# Designing a minibinder for a DUF1579 domain-containing protein

The site on this DUF1579 domain-containing protein poses a problem of mixed chemistry. Its strands and loops offer aromatic and aliphatic side chains interspersed with charged ones, so a binder has to cover greasy surface without stranding the polar groups beside it. The binder here is a helical miniprotein of 78 residues. All structures and binding effects below come from computation, and none is a measurement.

Target sequence: MTWNNTNAQAQKRPSKPNLALKSLEVFIGEWDMEVSRASFLPNPSATVDGYATIEWLDKGAFLVIRQGEKHHPPFSTWIIGRDESTEIYKMLYFDSRGVSRIYDMSFHNGVWKIWRNNSGFSQHFTGKFSKDRKTISAQWEKSSDGKTWEHDFDLTYTRVK

Starting binder sequence: MRRRRRWSPERRERFERLLKGYAAAMKAMERKDDDGDDDDDGGSVSSVVLLLLNLDPEEQKILKEEYKEYKEEEEEEE

This is the structural model for those sequences.
Amino acid sequence: MTWNNTNAQAQKRPSKPNLALKSLEVFIGEWDMEVSRASFLPNPSATVDGYATIEWLDKGAFLVIRQGEKHHPPFSTWIIGRDESTEIYKMLYFDSRGVSRIYDMSFHNGVWKIWRNNSGFSQHFTGKFSKDRKTISAQWEKSSDGKTWEHDFDLTYTRVK
Amino acid sequence: MRRRRRWSPERRERFERLLKGYAAAMKAMERKDDDGDDDDDGGSVSSVVLLLLNLDPEEQKILKEEYKEYKEEEEEEE
Repeated sequence: MTWNNTNAQAQKRPSKPNLALKSLEVFIGEWDMEVSRASFLPNPSATVDGYATIEWLDKGAFLVIRQGEKHHPPFSTWIIGRDESTEIYKMLYFDSRGVSRIYDMSFHNGVWKIWRNNSGFSQHFTGKFSKDRKTISAQWEKSSDGKTWEHDFDLTYTRVK
Repeated sequence: MRRRRRWSPERRERFERLLKGYAAAMKAMERKDDDGDDDDDGGSVSSVVLLLLNLDPEEQKILKEEYKEYKEEEEEEE
């Protein structure tokens, strides 16, 4: 005796497009990166150039951001996905110092936010797309107590392609 | 100050390399760099600054304090 339709229908149900992940398509590409107003540098006018590549790790499932010096291995890698059960973006952060972190993330109407609440070192990131989608203007903030927030540095991403 | 006594040997070693790179990058930024900086031994200026992104504030504080002491020692040796 064979089970015929019930298991086959369950296995063959088409998946719905994940519109929340599809909205991240605007990030895809290559970007010049500029660090400015960094709190850890003595000269407030100093700027430093970097580079970012943003692509799907698995098409439409995970966004991967690799950042570093152009033509060098990346300093950091950010992997962005979504827990459909809670409808929250999560970002896994890894860098060449051997640091790994987990952030929460939102993206809505061109406004990109990343945050982490952690005893002794909480972080906020806010980035805004330009109208033509060729520039992201962002800043990081830091807090040691979760109440008082300090500027950490600015990031400007400019689309190359 | 005993700010690093709980650090593993590996963490202390990485921080000392970071401090050396930080000092070199600060010197390069104070001077005009019209020739470009292709020296990879401590990384380029860009590579060193990028290593400081999202650094723990306690480590940022120690880095700045240690750099100040490092710079004062270097000046006294002249």

Each design makes one substitution in the binder and is compared with the working design, the best so far, which is initially the starting sequence.

## The end of helix 3 and the following loop

L52A is predicted to weaken binding sharply. The binder's L52, in helix 3, rests against the target's F40, and with alanine there is no reliable model of the complex. Trimming leucine to a methyl group probably removes needed hydrophobic cover from that ring.

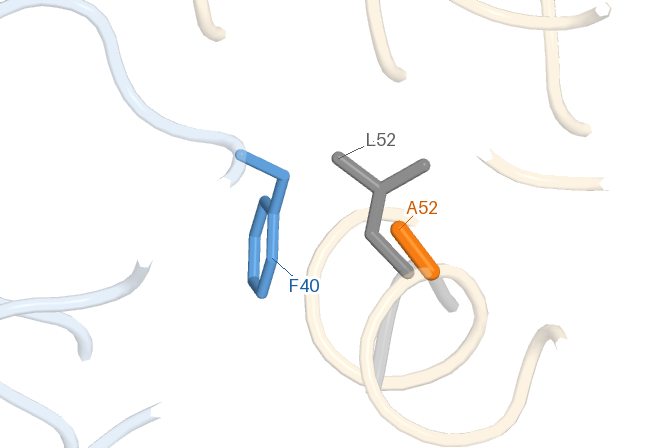
L52A beside target F40, with the old side chain in gray, the new one in orange and target residues in blue. Each close-up shows one of several predicted models, with close polar atoms joined by dashes; the discussion ignores those that don't recur across predictions.

N54F, in the loop after helix 3, is also predicted to impair binding severely. The asparagine lies against target W140 and F153, while its backbone hydrogen-bonds to target R101. Phenylalanine might seem suited to aromatic neighbors, but it yields no dependable pose, perhaps because the ring is too bulky.

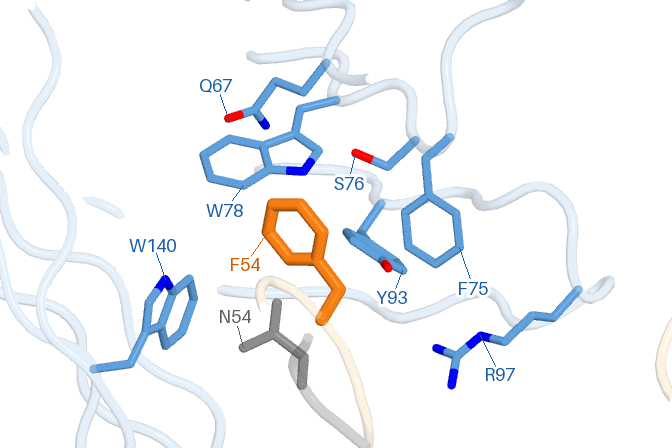
N54F with target residues including F75, W78, Y93 and W140.

With L51H, predicted binding is essentially unchanged, and leucine stays. This helix 3 residue touches target F75 and bonds to target R97 through its backbone. Histidine keeps the F75 contact and trades the R97 bond for one to target S96, suggesting room for a polar group.

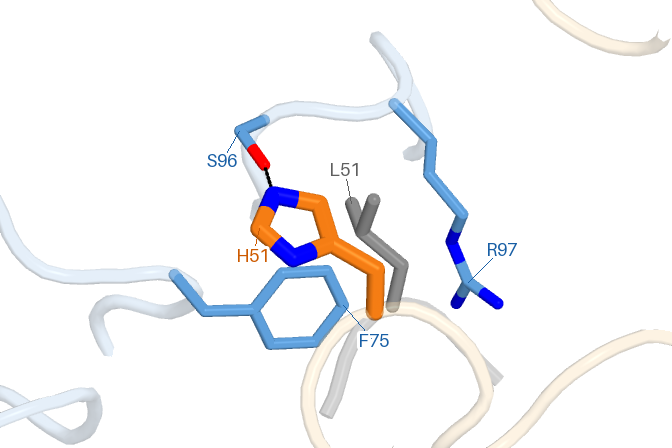
L51H with target F75, S96 and R97.

## Helix 2 and the target's F40 loop

A large loss of affinity is expected from Y22E. The binder's Y22 reaches from helix 2 to hydrogen-bond with the backbone of target F40, whereas the glutamate design cannot be placed with confidence. Glutamate is shorter and, when charged, cannot donate a hydrogen bond as the tyrosine hydroxyl can, which may explain the loss.

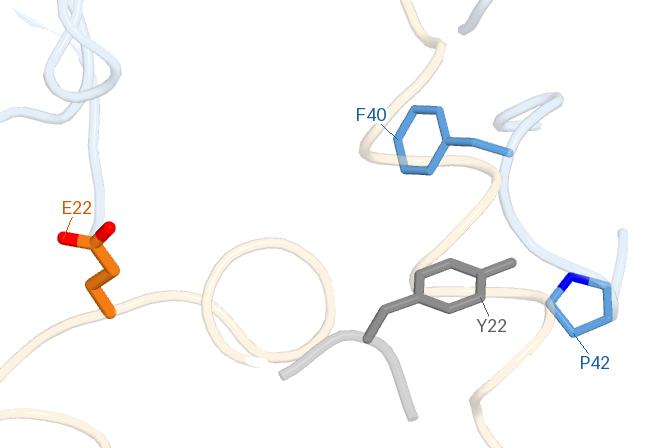
Y22E, laid onto the earlier design's pose, with target F40 and P42.

## Around binder residues 51 to 54

L53Y is predicted to impair binding. The loop residue L53 nestles among target V35, F40 and F153, and its backbone bonds to target R97. Tyrosine leaves the binding mode uncertain; a rigid ring with a polar tip plausibly fits this hydrophobic cluster less well than leucine.

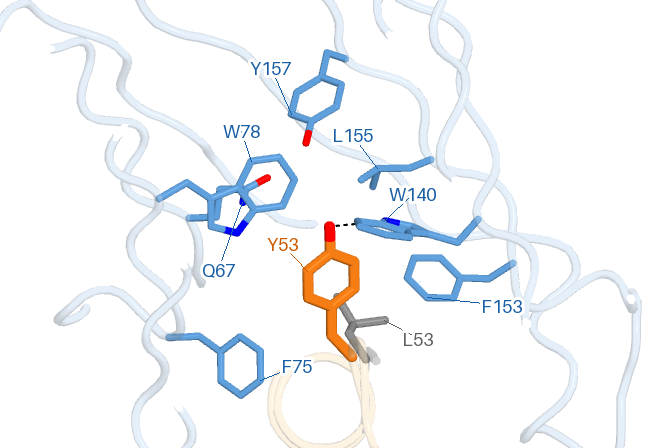
L53Y with target residues including F75, W78, W140 and F153.

L51Q makes no appreciable difference to predicted binding and is not adopted. Glutamine preserves both the contact with target F75 and the backbone bond to target R97, so neither appears to require leucine.

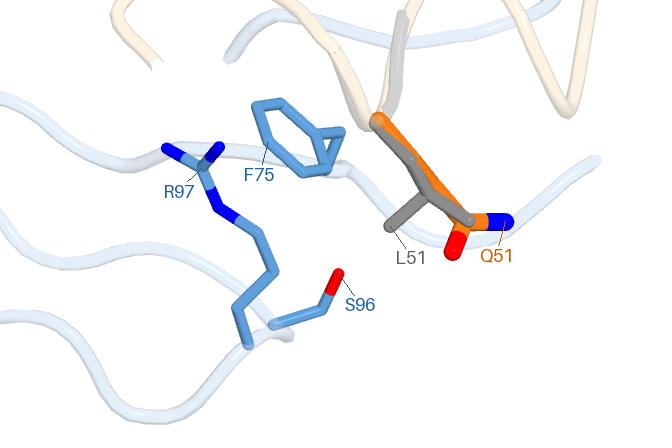
L51Q with target F75, S96 and R97.

N54Y is expected to reduce affinity, though less drastically than phenylalanine. Asparagine's defined seat against target W140 and F153 again gives way to an uncertain pose. The hydroxyl restores some polarity, but the ring may still be too large.

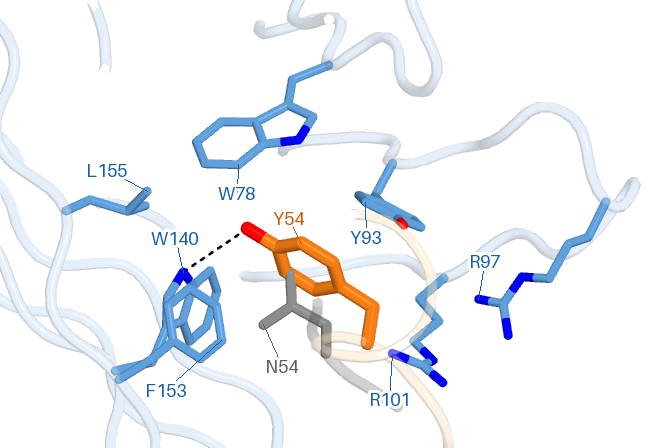
N54Y with target residues including Y93, R101, W140 and F153.

For N54A, the prediction is much weaker binding, with no trustworthy pose. Bulk therefore cannot be the whole story at this position. Alanine probably offers target W140 and F153 too little surface, and it lacks the amide with which asparagine can help shape a loop.

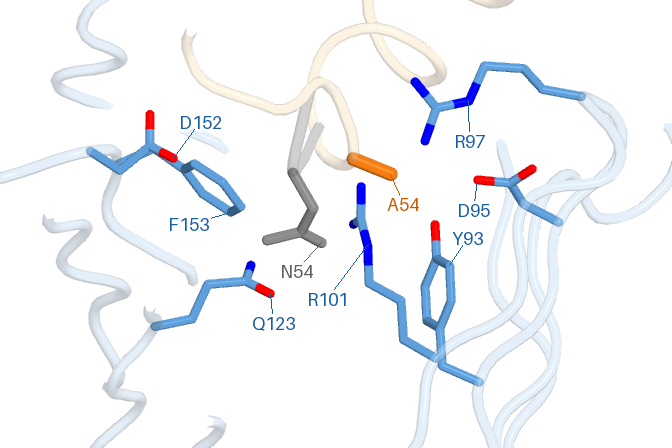
N54A with target residues including Y93, R97, R101 and F153.

## The surroundings of target R97

R14M is predicted to weaken binding. The binder's R14, in helix 2, lies along target R97 and hydrogen-bonds to its backbone. Methionine touches target S96 and R97 but makes no such bond. Elsewhere, binder L55 gains contact with R97, while binder Y22 loses its bond to target F40 and binder S46 and L50 leave target E69. The cost may reflect both the missing donor and this wider rearrangement.

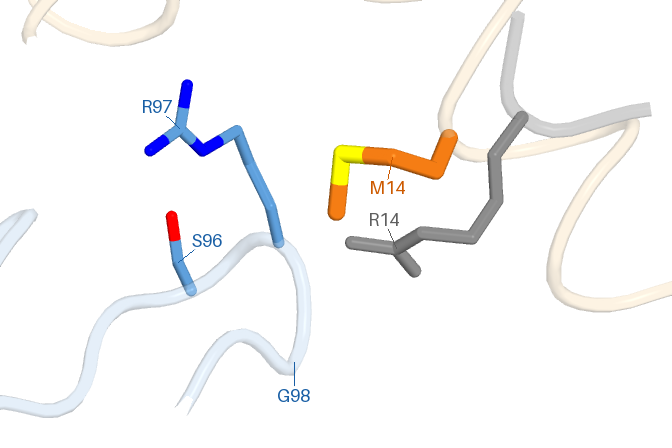
R14M with target S96, R97 and G98.

N54D is expected to reduce affinity greatly. Aspartate nearly matches asparagine in shape, yet the arrangement against target W140, F153 and R101 is no longer modelled with confidence. Despite the target arginines nearby, a charge may be costly to bury beside aromatic rings. Together, the variants at this position suggest a need for a compact, neutral amide.

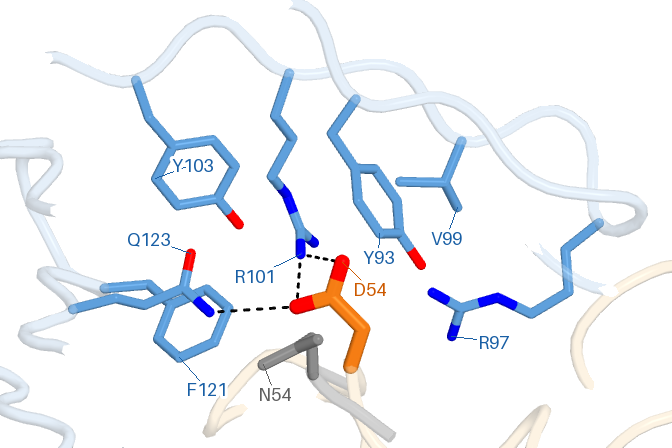
N54D with target residues including Y93, R97, R101 and F121.

## Helix 3 on the target's strands, and neighboring helix 2

L50F is predicted to improve binding and becomes the working design. Leucine at this helix 3 position touches target G68 and E69; phenylalanine keeps those and extends to target M33, V48 and F75. Glycine has no side chain, so the strand surface at G68 probably leaves room for a flat ring. Among other shifts, binder S46 gains a hydrogen bond to target E69, and Y22 loses its bond to target F40.

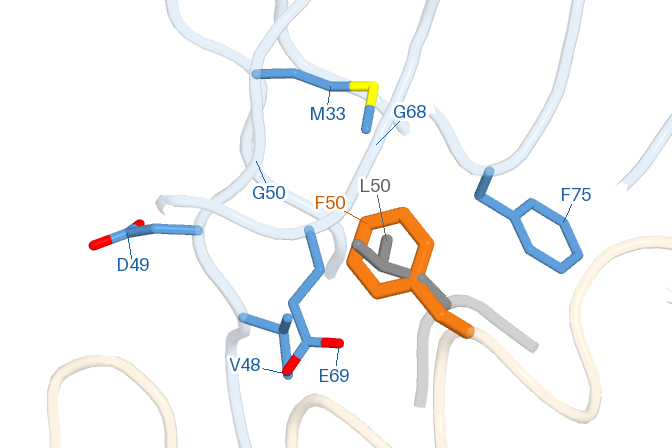
L50F with target residues including M33, V48, G68, E69 and F75.

Added to this, A23K is predicted to strengthen binding and is carried forward. Neither alanine nor lysine at this helix 2 position makes steady contact with the target. Nearby, binder Y22 regains its bond to target F40 and binder M26 settles against target L41 and P42, although some contacts with target R97 and V35 disappear. Any benefit seems indirect, and the contacts do not establish its cause.

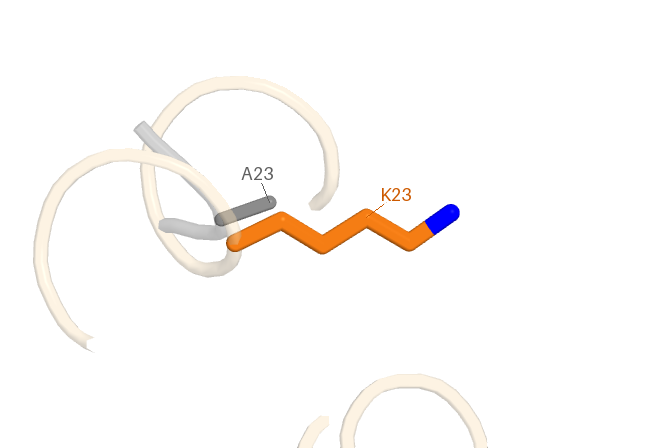
A23K, with the old binder laid onto the new pose and no target residue close enough to be drawn.

In this working design, L51Q again leaves predicted binding about level, and leucine is retained. Glutamine holds on to target F75 and R97 and adds a hydrogen bond to target S96. As with histidine, that bond brings no evident gain, possibly because it merely replaces one to water.

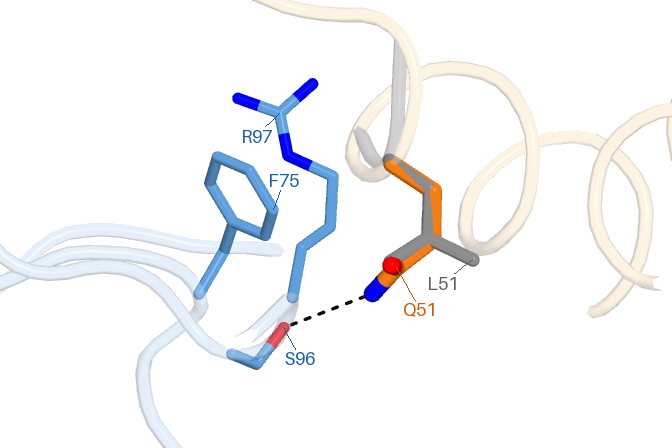
L51Q in the design carrying F50 and K23, with target F75, S96 and R97.

## Helix 4 and the binder's loops

P57V is expected to enhance affinity and joins the working design. Proline, at the start of helix 4, meets target F121 and K142. Valine keeps both and also reaches target S144. Its branched side chain may fit this edge more closely, though freeing the backbone from proline's ring could also contribute.

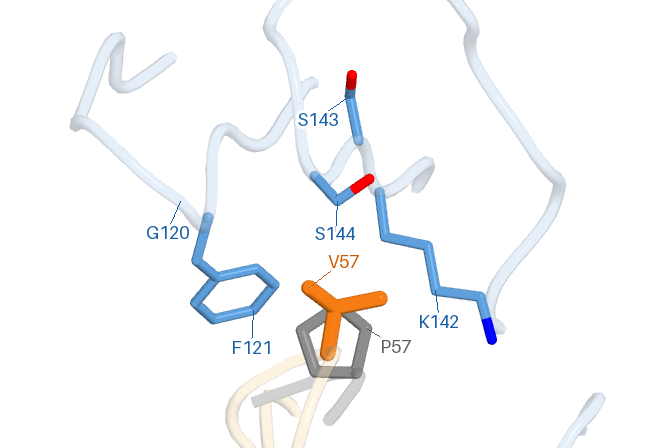
P57V with target residues including F121, K142 and S144.

D34M has little effect on predicted binding and is not kept. The position lies in the acidic loop between helices 2 and 3, where neither residue touches the target consistently, so the added hydrophobic surface has no apparent partner.

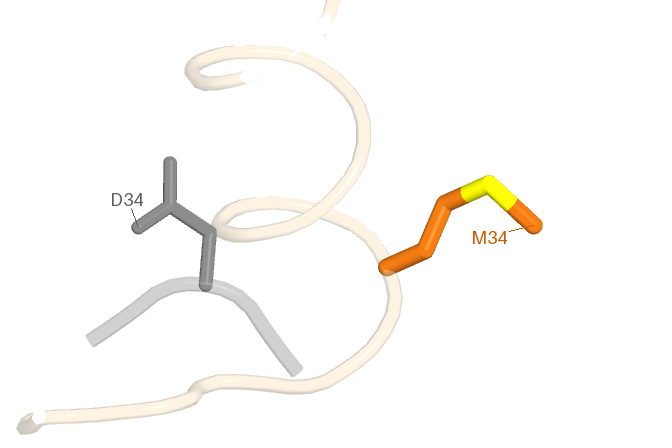
D34M, with the old binder laid onto the new pose and no target residue close enough to be drawn.

L53A is predicted to impair binding. Alanine retains the backbone bond to target R97 and still touches target F153, but loses target V35 and F40. Contacts shift elsewhere too, with binder Y22 and S47 giving up their bonds to target F40 and E69. Since tyrosine also fares worse, this cluster seems to prefer a medium-sized aliphatic residue.

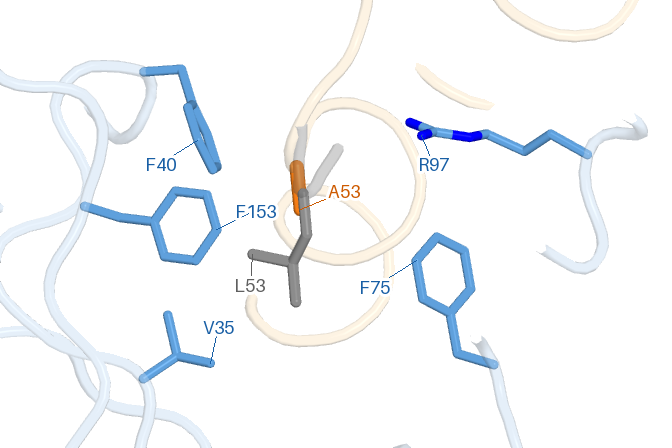
L53A with target V35, F40, F75, R97 and F153.

Weaker binding is predicted for Q60K, so glutamine remains. In the working design, this helix 4 residue hydrogen-bonds to target S39, K142 and D152 and leans on target F40. Lysine keeps F40 and forms a salt bridge with D152, but loses the bonds to S39 and K142; binder N54 also loses a backbone bond to target R97. An amide can both donate and accept hydrogen bonds, whereas lysine only donates and brings a positive charge near K142, which likely outweighs the salt bridge.

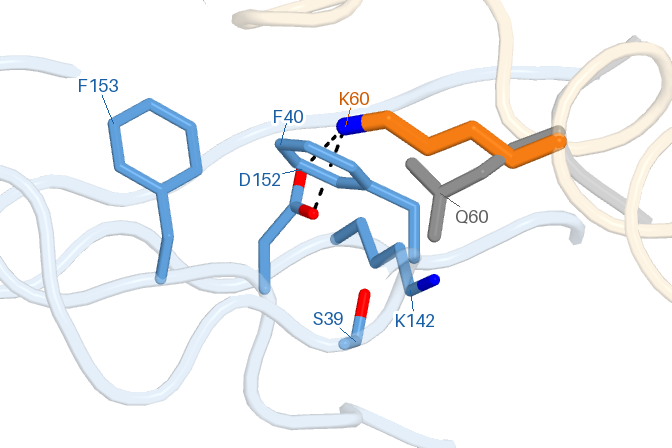
Q60K with target S39, F40, K142, D152 and F153.

## What the target wants from a binder

The best design combines L50F, A23K and P57V. It has a confidently modelled interface and is predicted to bind far better than the starting sequence.

Final binder sequence: MRRRRRWSPERRERFERLLKGYKAAMKAMERKDDDGDDDDDGGSVSSVVFLLLNLDVEEQKILKEEYKEYKEEEEEEE

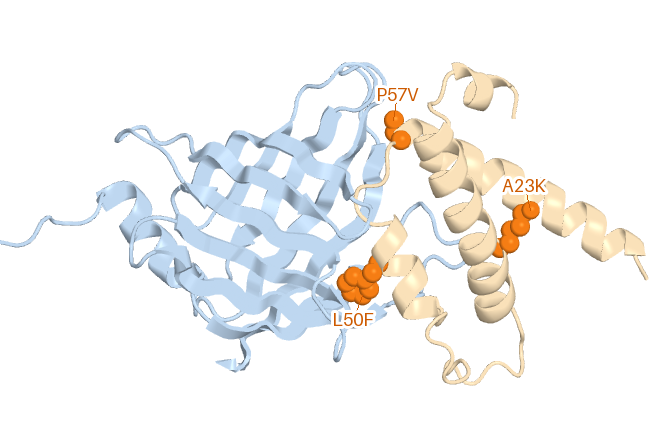
The final complex, with the target in pale blue, the binder in pale orange and side chains that differ from the start as orange spheres.

The predictions favor a closely fitted hydrophobic center on the binder: phenylalanine at 50 over the target's strands at G68, leucine at 52 against target F40, and leucine at 53 among target V35, F40 and F153. Position 54, beside target W140 and F153, is best left as asparagine.

Around that center, they favor hydrogen-bonding side chains, with tyrosine at 22 for the target's F40 loop, arginine at 14 beside target R97, and glutamine at 60 between target S39, K142 and D152. Valine is preferred to proline at 57, and lysine to alanine at 23, the latter without direct contact. Position 51 tolerates histidine or glutamine, and position 34 tolerates methionine, with no predicted gain.

On the same evidence, the substitutions to avoid are alanine at 52, 53 or 54, aromatic rings at 53 or 54, acidic residues at 22 or 54, methionine at 14 and lysine at 60.